# A nanobody interface with a PepSY domain-containing protein

## The starting pose

The starting design was a 120-residue nanobody set against the strands and an adjoining loop of a PepSY domain-containing protein from unclassified Hyphomicrobiales.

Target sequence: MQTQCATVFMMCAVSLAGFPDSSIAQQETCLSSNETREAVADKRAISPTAALRAARTSASGETLRARLCVHNGDLIYWVTLLTRSGKVGRVMVNAADGQVLEVR

Starting nanobody: EVQLVESGGGLVQPGGSLRLSCTTSTSILRFYMLGWYRQAPGKQRELVASIMRRGSTNYADSMKGRFTISRDNARNTVFLEMNNLTTEDTAVYYCNAITLDEDDDPINYWGQGTQVTVSS

Predicted complex (target, then binder):
Amino acid sequence: MQTQCATVFMMCAVSLAGFPDSSIAQQETCLSSNETREAVADKRAISPTAALRAARTSASGETLRARLCVHNGDLIYWVTLLTRSGKVGRVMVNAADGQVLEVR
Amino acid sequence: EVQLVESGGGLVQPGGSLRLSCTTSTSILRFYMLGWYRQAPGKQRELVASIMRRGSTNYADSMKGRFTISRDNARNTVFLEMNNLTTEDTAVYYCNAITLDEDDDPINYWGQGTQVTVSS
């Protein structure tokens, strides 16, 4: 009962029976500058500069910053871009290999 | 508090020229982008020109060749030189500056605007 009907009163948040919304389960915590430097030194992440280069291939605009975060247990970069029209974009980059995962 | 103050607007005849200035209360080098927007009555605000912190410029297609954005970093001032003006250029012109907060969300700063009127 608890697994499938998993508190129907929480039906949008908890009782997502059968097809849970992964965005509800997602956890994201961003690393400090020191933690980022350690992750790069330990080769757990590519450099922020490499993340910026990866994002430039997938989105138009000037890349401004790369922020290292833990996303569902994986290291990723959020890269912030600014288009020439003043609009802000985001690109998620896999911090281990530089693969672009999402463009927002 | 960041403040942007525009000046240089006014009345000009078709074919004429104006130079707009926008002075910031802080170093303009802290902004990722500075720009000029305009809004004519009944229309949406539109980008006229922008300059990125690294120096690249952008112009709306209808302004290319007539308008020039530039800056004086020492005076914390951004300029818009407008040449060969037509009645279609009549609008309030706004200075804009963009930075990011600690979550990388944009912060936009706007001036109060300066009126440009092109009329015979």

All structures and outcomes here were computed predictions, not laboratory measurements. Numbering runs sequentially along each chain and follows no antibody scheme.

The nanobody used all three binding loops, CDR1 to CDR3. In CDR1, Y32 rested on target L64, and M33 on target L82 and G86. CDR2 lay against target E62, L82 and R84, while the acidic CDR3 faced target R65, R67 and R90. Each candidate carried binder mutations made on the best design so far, called the template, and was compared with it.

## CDR2, CDR3 and the target arginines

The first candidate was M52N+L100P+E102M+D105G. M52 had touched target E62 and L82, and L100 target L64, R65 and T80. E102 had a backbone hydrogen bond to target R67, and D105 a salt bridge to target R90. With these mutations in place, predicted binding fell sharply, and no reliable pose emerged. Lost hydrophobic contact or a proline-constrained CDR3 may have contributed, but the effects could not be separated.

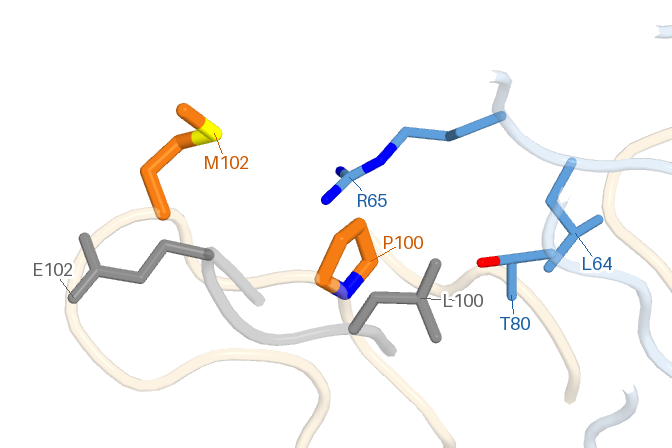
L100P and E102M laid onto the template's pose near target L64, R65 and T80, with old side chains gray, new ones orange and target residues blue. In every panel, a dashed line is a polar contact in that particular model; the text counts only contacts that most of the models share.

P106K replaced a proline that lay against target V88. This candidate ranked above the template for predicted binding and replaced it. K106 kept that contact and added a hydrogen bond to the backbone of target G86. Lysine probably suited the site because its hydrocarbon stem could cover valine while its amine reached a carbonyl.

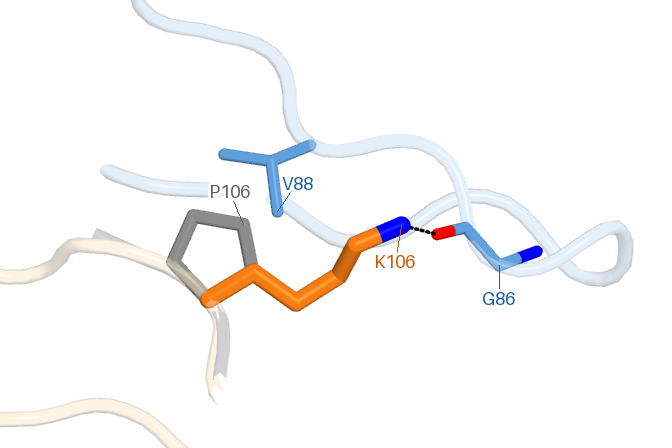
P106K beside target G86 and V88.

S56R+N58G changed residues near target R84: S56 had grazed it, while N58 had rested on it and hydrogen-bonded to its backbone. This binder was predicted to bind more strongly and became the template. Binder R56 lay against target R84 despite their like charges, and G58 hardly reached it. Binder L47 gained contact with target S85, and M52 with target R84. Removing the side chain at 58 may have let the target loop settle closer, although neither mutation was tested alone.

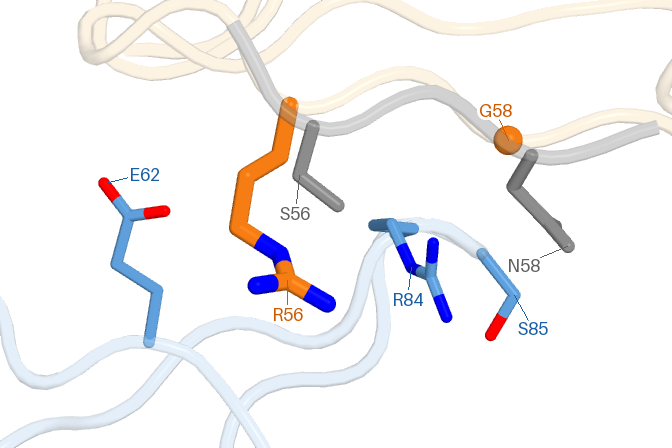
N58G and S56R with target E62, R84 and S85.

D105N neutralized the aspartate paired with target R90. It had essentially no effect on predicted binding, and the template stayed. N105 only brushed the arginine, suggesting that the salt bridge had contributed little.

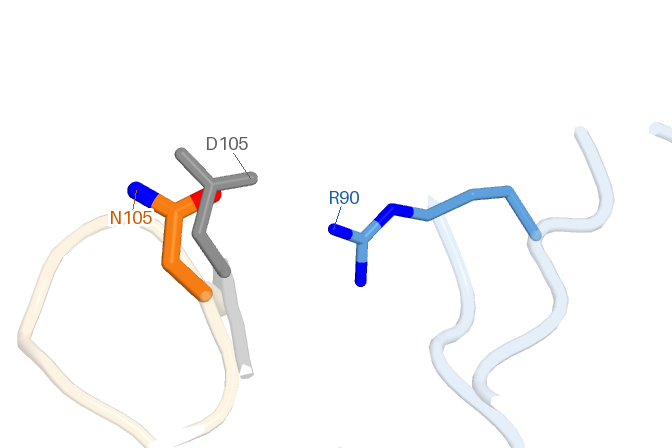
D105N beside target R90.

In M52F+E102D+D105N+K106R, the original M52 had touched target E62, L82 and R84, and the CDR3 residues target R67, R90, G86 and V88. With this set in place, modelled binding dropped steeply. F52 added contact with target T83, but D102 and N105 made only marginal contacts, and R106 left target V88. Also lost were binder T57's backbone hydrogen bond to target R84 and binder D103's salt bridge to target R67. D105N had been tolerated alone, so the other mutations or their combination were the likelier cause.

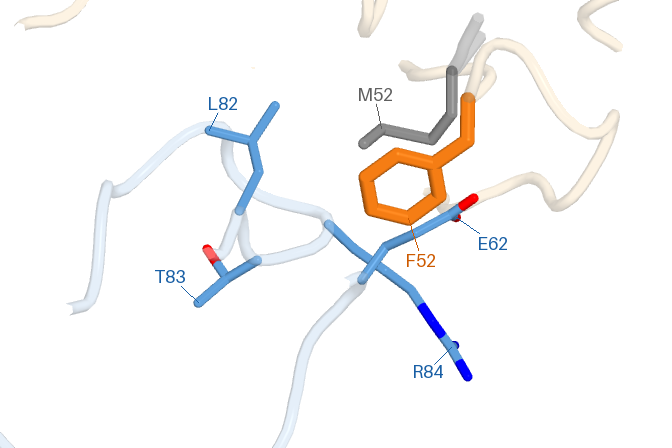
M52F among target E62, L82, T83 and R84.

Y32V+D101E+D103Y+D104F altered Y32, which lay on target L64, and three aspartates. D101 had a backbone hydrogen bond to target R65, and D103 a salt bridge to target R67. D104 had paired with target R65 and hydrogen-bonded to target T80 and R90. The candidate ranked far below the template for predicted binding and could not be placed reliably. Exchanging acids for aromatic rings plausibly spoiled the match to this positive surface.

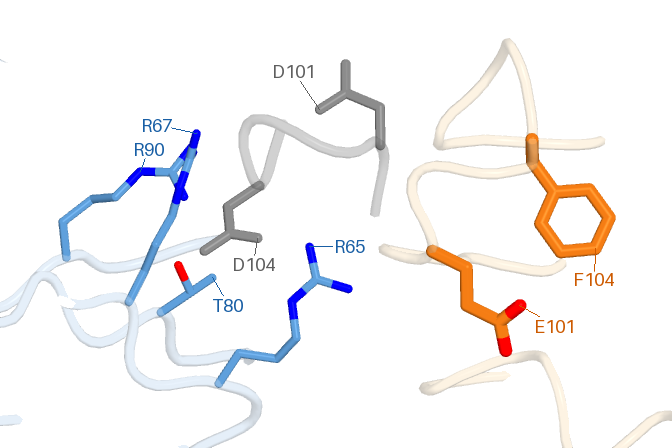
D104F and D101E laid onto the template's pose, with target R65, R67, T80 and R90.

G58P+I98E+D104E+D105L changed the aspartates paired with target R65 and R90, along with G58, near target R84, and I98, near target L82 and G86. This binder was expected to bind far more weakly, and its pose was unresolved. A charge beside the target leucine and a rigid proline in CDR2 were among the possible causes.

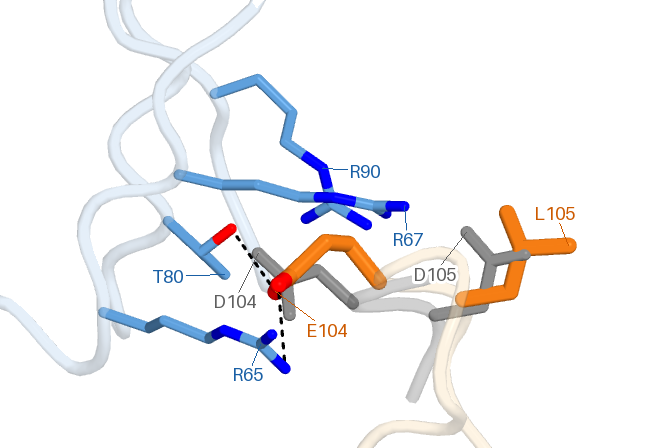
D104E and D105L with target R65, R67, T80 and R90.

## CDR1 and the neighboring loops

M33Y put an aromatic ring where methionine had touched target L82, R84 and G86. It greatly weakened predicted binding. The nanobody adopted a different pose, with Y33 against target T29 and V70. This template may have been unable to accommodate the ring at the original site.

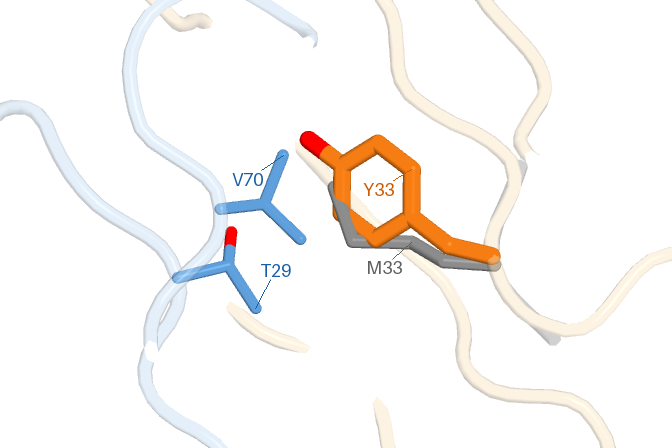
M33Y near target T29 and V70, with the template laid onto the candidate's pose.

Y32S+G58I+D101S+K106E replaced residues that had met target L64, R84 (lightly), R65, and G86 and V88, respectively. With these mutations, computed binding fell heavily and no dependable pose remained. Glutamate's side chain could not donate a hydrogen bond as lysine's could, but any of the four mutations might have been responsible.

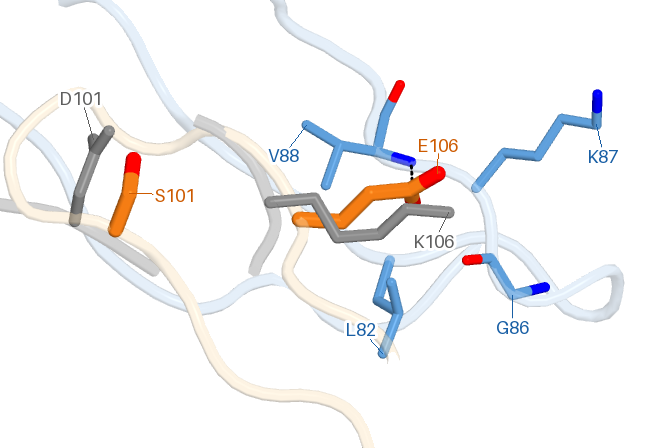
K106E and D101S with target L82, G86, K87 and V88.

Y32E changed only the tyrosine resting on target L64. The candidate ranked far lower for predicted binding and lacked a credible pose. A charged carboxylate was probably a poor substitute for a ring against leucine.

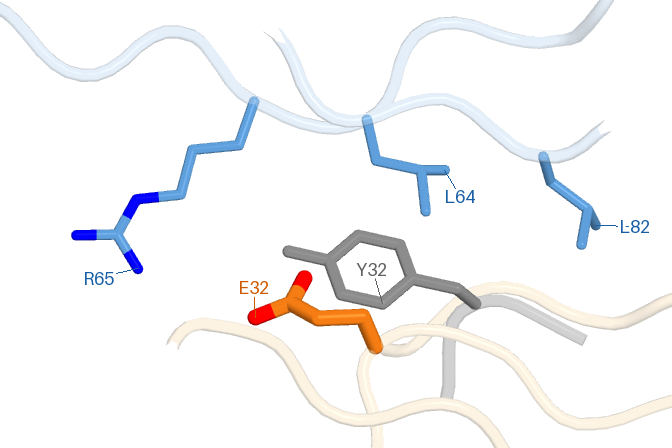
Y32E with target L64, R65 and L82.

G58S added a small side chain where glycine had skimmed target R84. This binder was predicted to bind much more weakly. The pose shifted and S58 found no stable partner. Binder M33 lost target R84 and G86, and binder L47 lost target S85. Since the starting design had accommodated asparagine here, the need for glycine's small size or flexibility appeared specific to the newer arrangement.

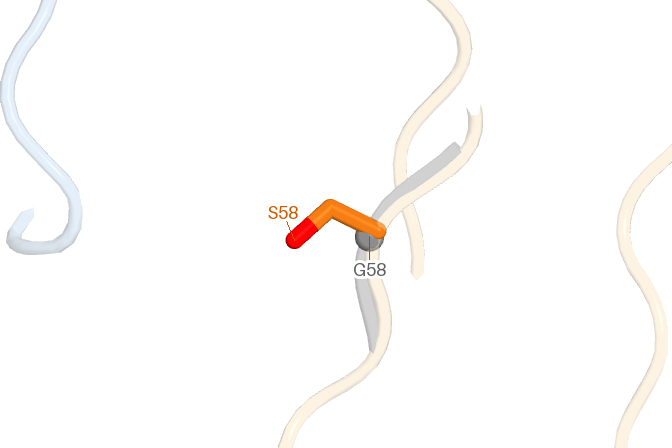
G58S with the template laid onto the candidate's pose and no target residue near enough to draw.

Y32L+G58R+D103P+D105I replaced the ring on target L64, the glycine near target R84, and the acids paired with target R67 and R90. Predicted binding declined steeply, leaving no trustworthy pose. The result fitted the sensitivity already seen at binder positions 32 and 58, without isolating either.

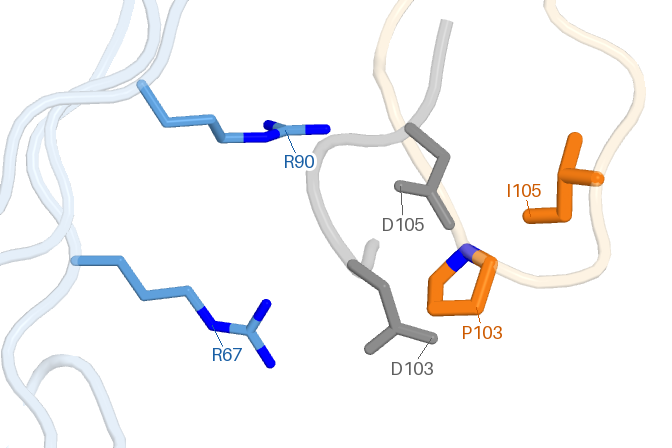
D103P and D105I laid onto the template's pose beside target R67 and R90.

D101I changed a residue whose backbone had hydrogen-bonded to target R65. The candidate ranked far beneath the template for modelled binding, with no reliable placement. A backbone contact alone did not explain this loss; the aspartate may have helped shape CDR3 or complemented the target's positive charge.

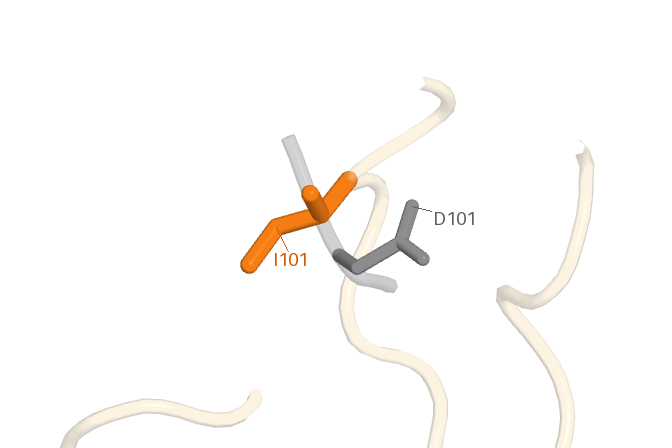
D101I, with no target residue near enough to draw.

## Around target L82 to G86 and the adjacent strands

M33Y+M52F+D105N+N108S changed the methionines on target L82 and R84, of which M33 also touched target G86 and M52 target E62. D105 had paired with target R90, while N108 had no persistent partner. This candidate ranked higher for predicted binding and became the template.

Y33 kept methionine's contacts, added target S85 and hydrogen-bonded to the backbone of target R84. F52 retained its predecessor's partners, N105 grazed target R90, and S108 stayed free. Binder Y37 gained a hydrogen bond to the backbone of target S85, and binder L47 reached target R84. Binder R56 exchanged its proximity to target R84 for a salt bridge with target E62. Binder R54's packing on target E62 and T57's bond to target R84 were lost. Both M33Y and M52F had appeared in much poorer candidates, so the rings may have fitted best together, although the pair was never isolated.

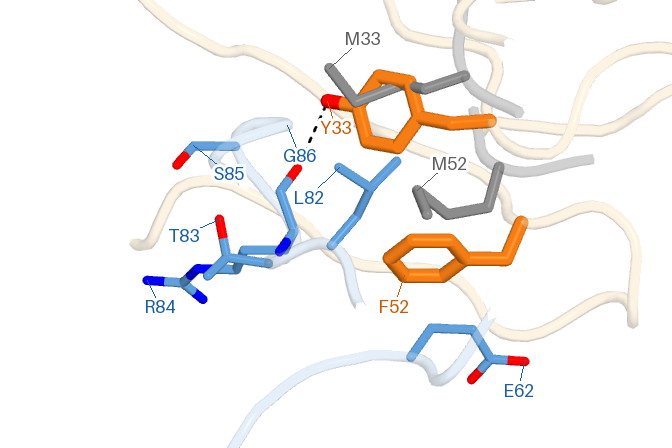
M33Y and M52F with target E62 and L82 through G86.

Y33S+R56S shortened the tyrosine lying across the target's R84 loop and the arginine paired with target E62. This binder was predicted to bind far more weakly. S33 scarcely reached target L82, while S56 hydrogen-bonded to target E62. Binder Y32 gained contact with target R65, but Y37 and S50 lost their bonds to the target loop, and F52 left target R84. The larger side chains had probably supported their neighbors' contacts as well.

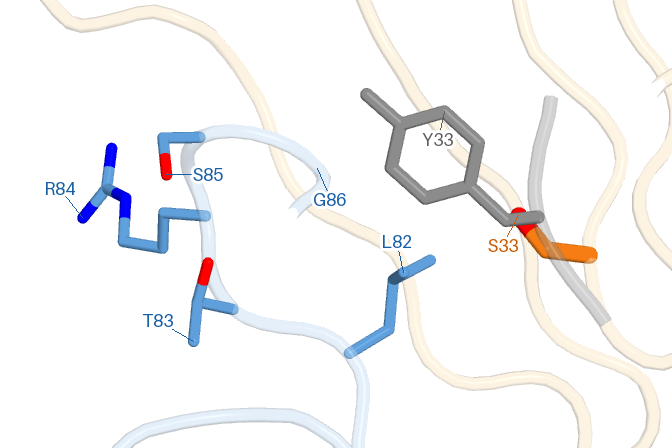
Y33S beside target L82 through G86.

Y33M returned that same tyrosine to methionine. The reversion weakened predicted binding. M33 touched target L82 and R84 but lacked the hydrogen bond and the contacts with target S85 and G86. Binder L47 lost target R84 and I98 lost target G86, although R54 gained a bond to the backbone of target T63. Tyrosine was thus preferred in this template, unlike the earlier one, probably because here it could span the loop and bond to it.

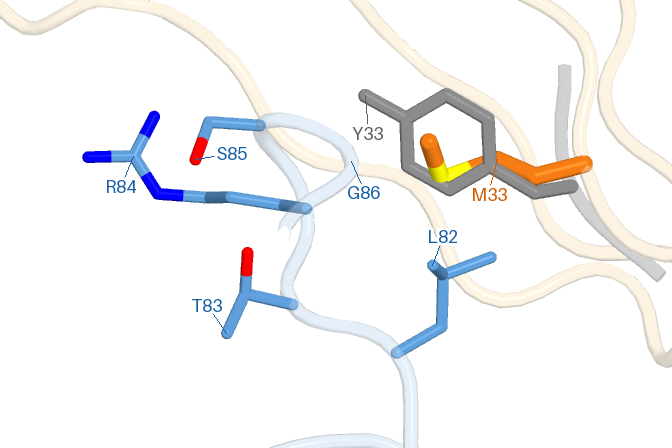
Y33M beside target L82 through G86.

F52R+D104W replaced the ring on target E62, L82 and R84 and the aspartate engaging target R65, T80 and R90. With the pair in place, computed binding fell sharply. R52 lost target L82. W104 lay against target R65 and T80 without the former salt bridge or hydrogen bond, keeping its backbone bond to target R90. Binder R56 also lost its pairing with target E62. Each mutation plausibly mismatched its site, one placing charge near leucine and the other removing charge near arginine.

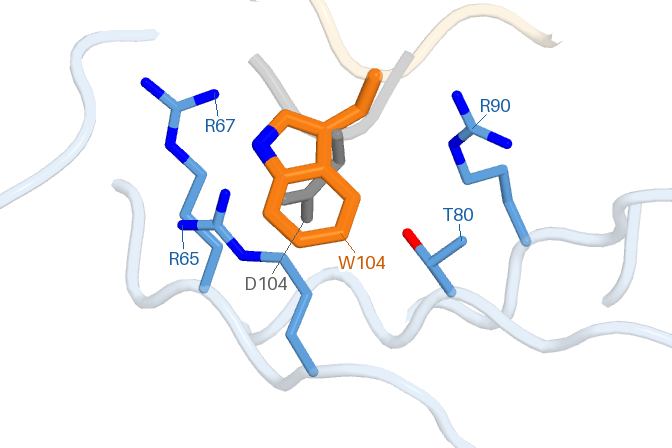
D104W with target R65, R67, T80 and R90.

Y32F+Y33S+S50G+D101N affected Y32 on target L64, Y33 and S50 bonded to the backbone of target R84, and D101 bonded to target R65. The candidate ranked far lower for predicted binding and gave no convincing pose. Losing the hydrogen bonds to the target loop was one plausible, unisolated cause.

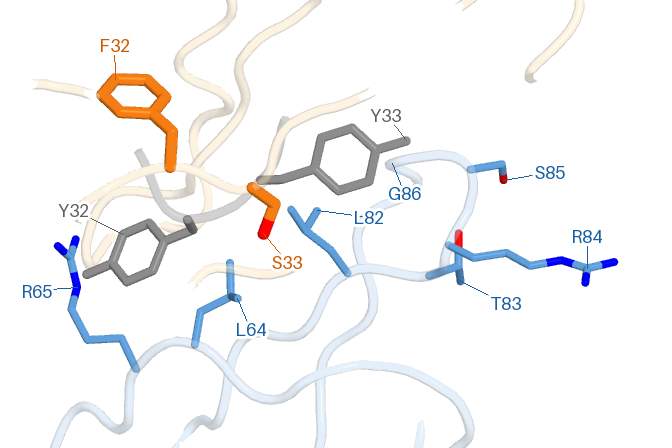
Y33S and Y32F laid onto the template's pose, with target L64, R65 and L82 through G86.

E102D shortened a glutamate that by then only skirted target R65 and R67. This binder was predicted to bind about as strongly as the template, which was retained. D102 remained equally peripheral, which probably explained the tolerance.

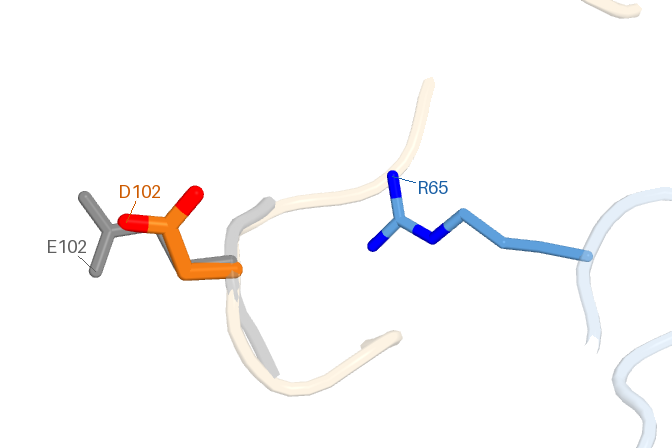
E102D near target R65.

## The complete interface

The best design carried M33Y+M52F+S56R+N58G+D105N+P106K+N108S. It ranked far above the start for predicted binding, and its interface was modelled with confidence.

Final nanobody: EVQLVESGGGLVQPGGSLRLSCTTSTSILRFYYLGWYRQAPGKQRELVASIFRRGRTGYADSMKGRFTISRDNARNTVFLEMNNLTTEDTAVYYCNAITLDEDDNKISYWGQGTQVTVSS

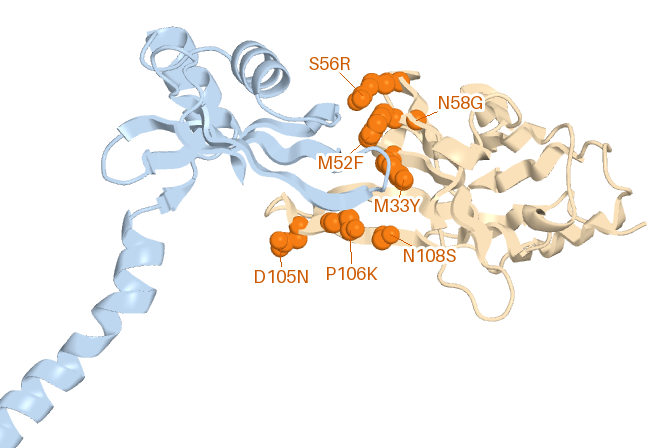
The final complex, with the target pale blue, the binder pale orange and side chains that differ from the start as orange spheres.

The predictions favored a binder that covered target L64 and L82 and hydrogen-bonded to the backbone of target R84 to G86. Binder Y32, Y33 and F52 supplied aromatic cover, with aliphatic I98 and L100 alongside. The hydrogen bonds came from binder Y33, Y37, S50 and K106, although the advantage of Y33 depended on the accompanying mutations. Charges were largely complementary: binder D61, D103 and D104 paired with target R84, R67 and R65, respectively, and binder R54 and R56 with target E62.

The predictions also favored keeping glycine at binder position 58 and aspartate at 101, while tolerating conservative mutations at 102 and 105. They disfavored glutamate at 32, serine at 58 and isoleucine at 101, as well as combinations that shrank Y33 to serine or replaced D104.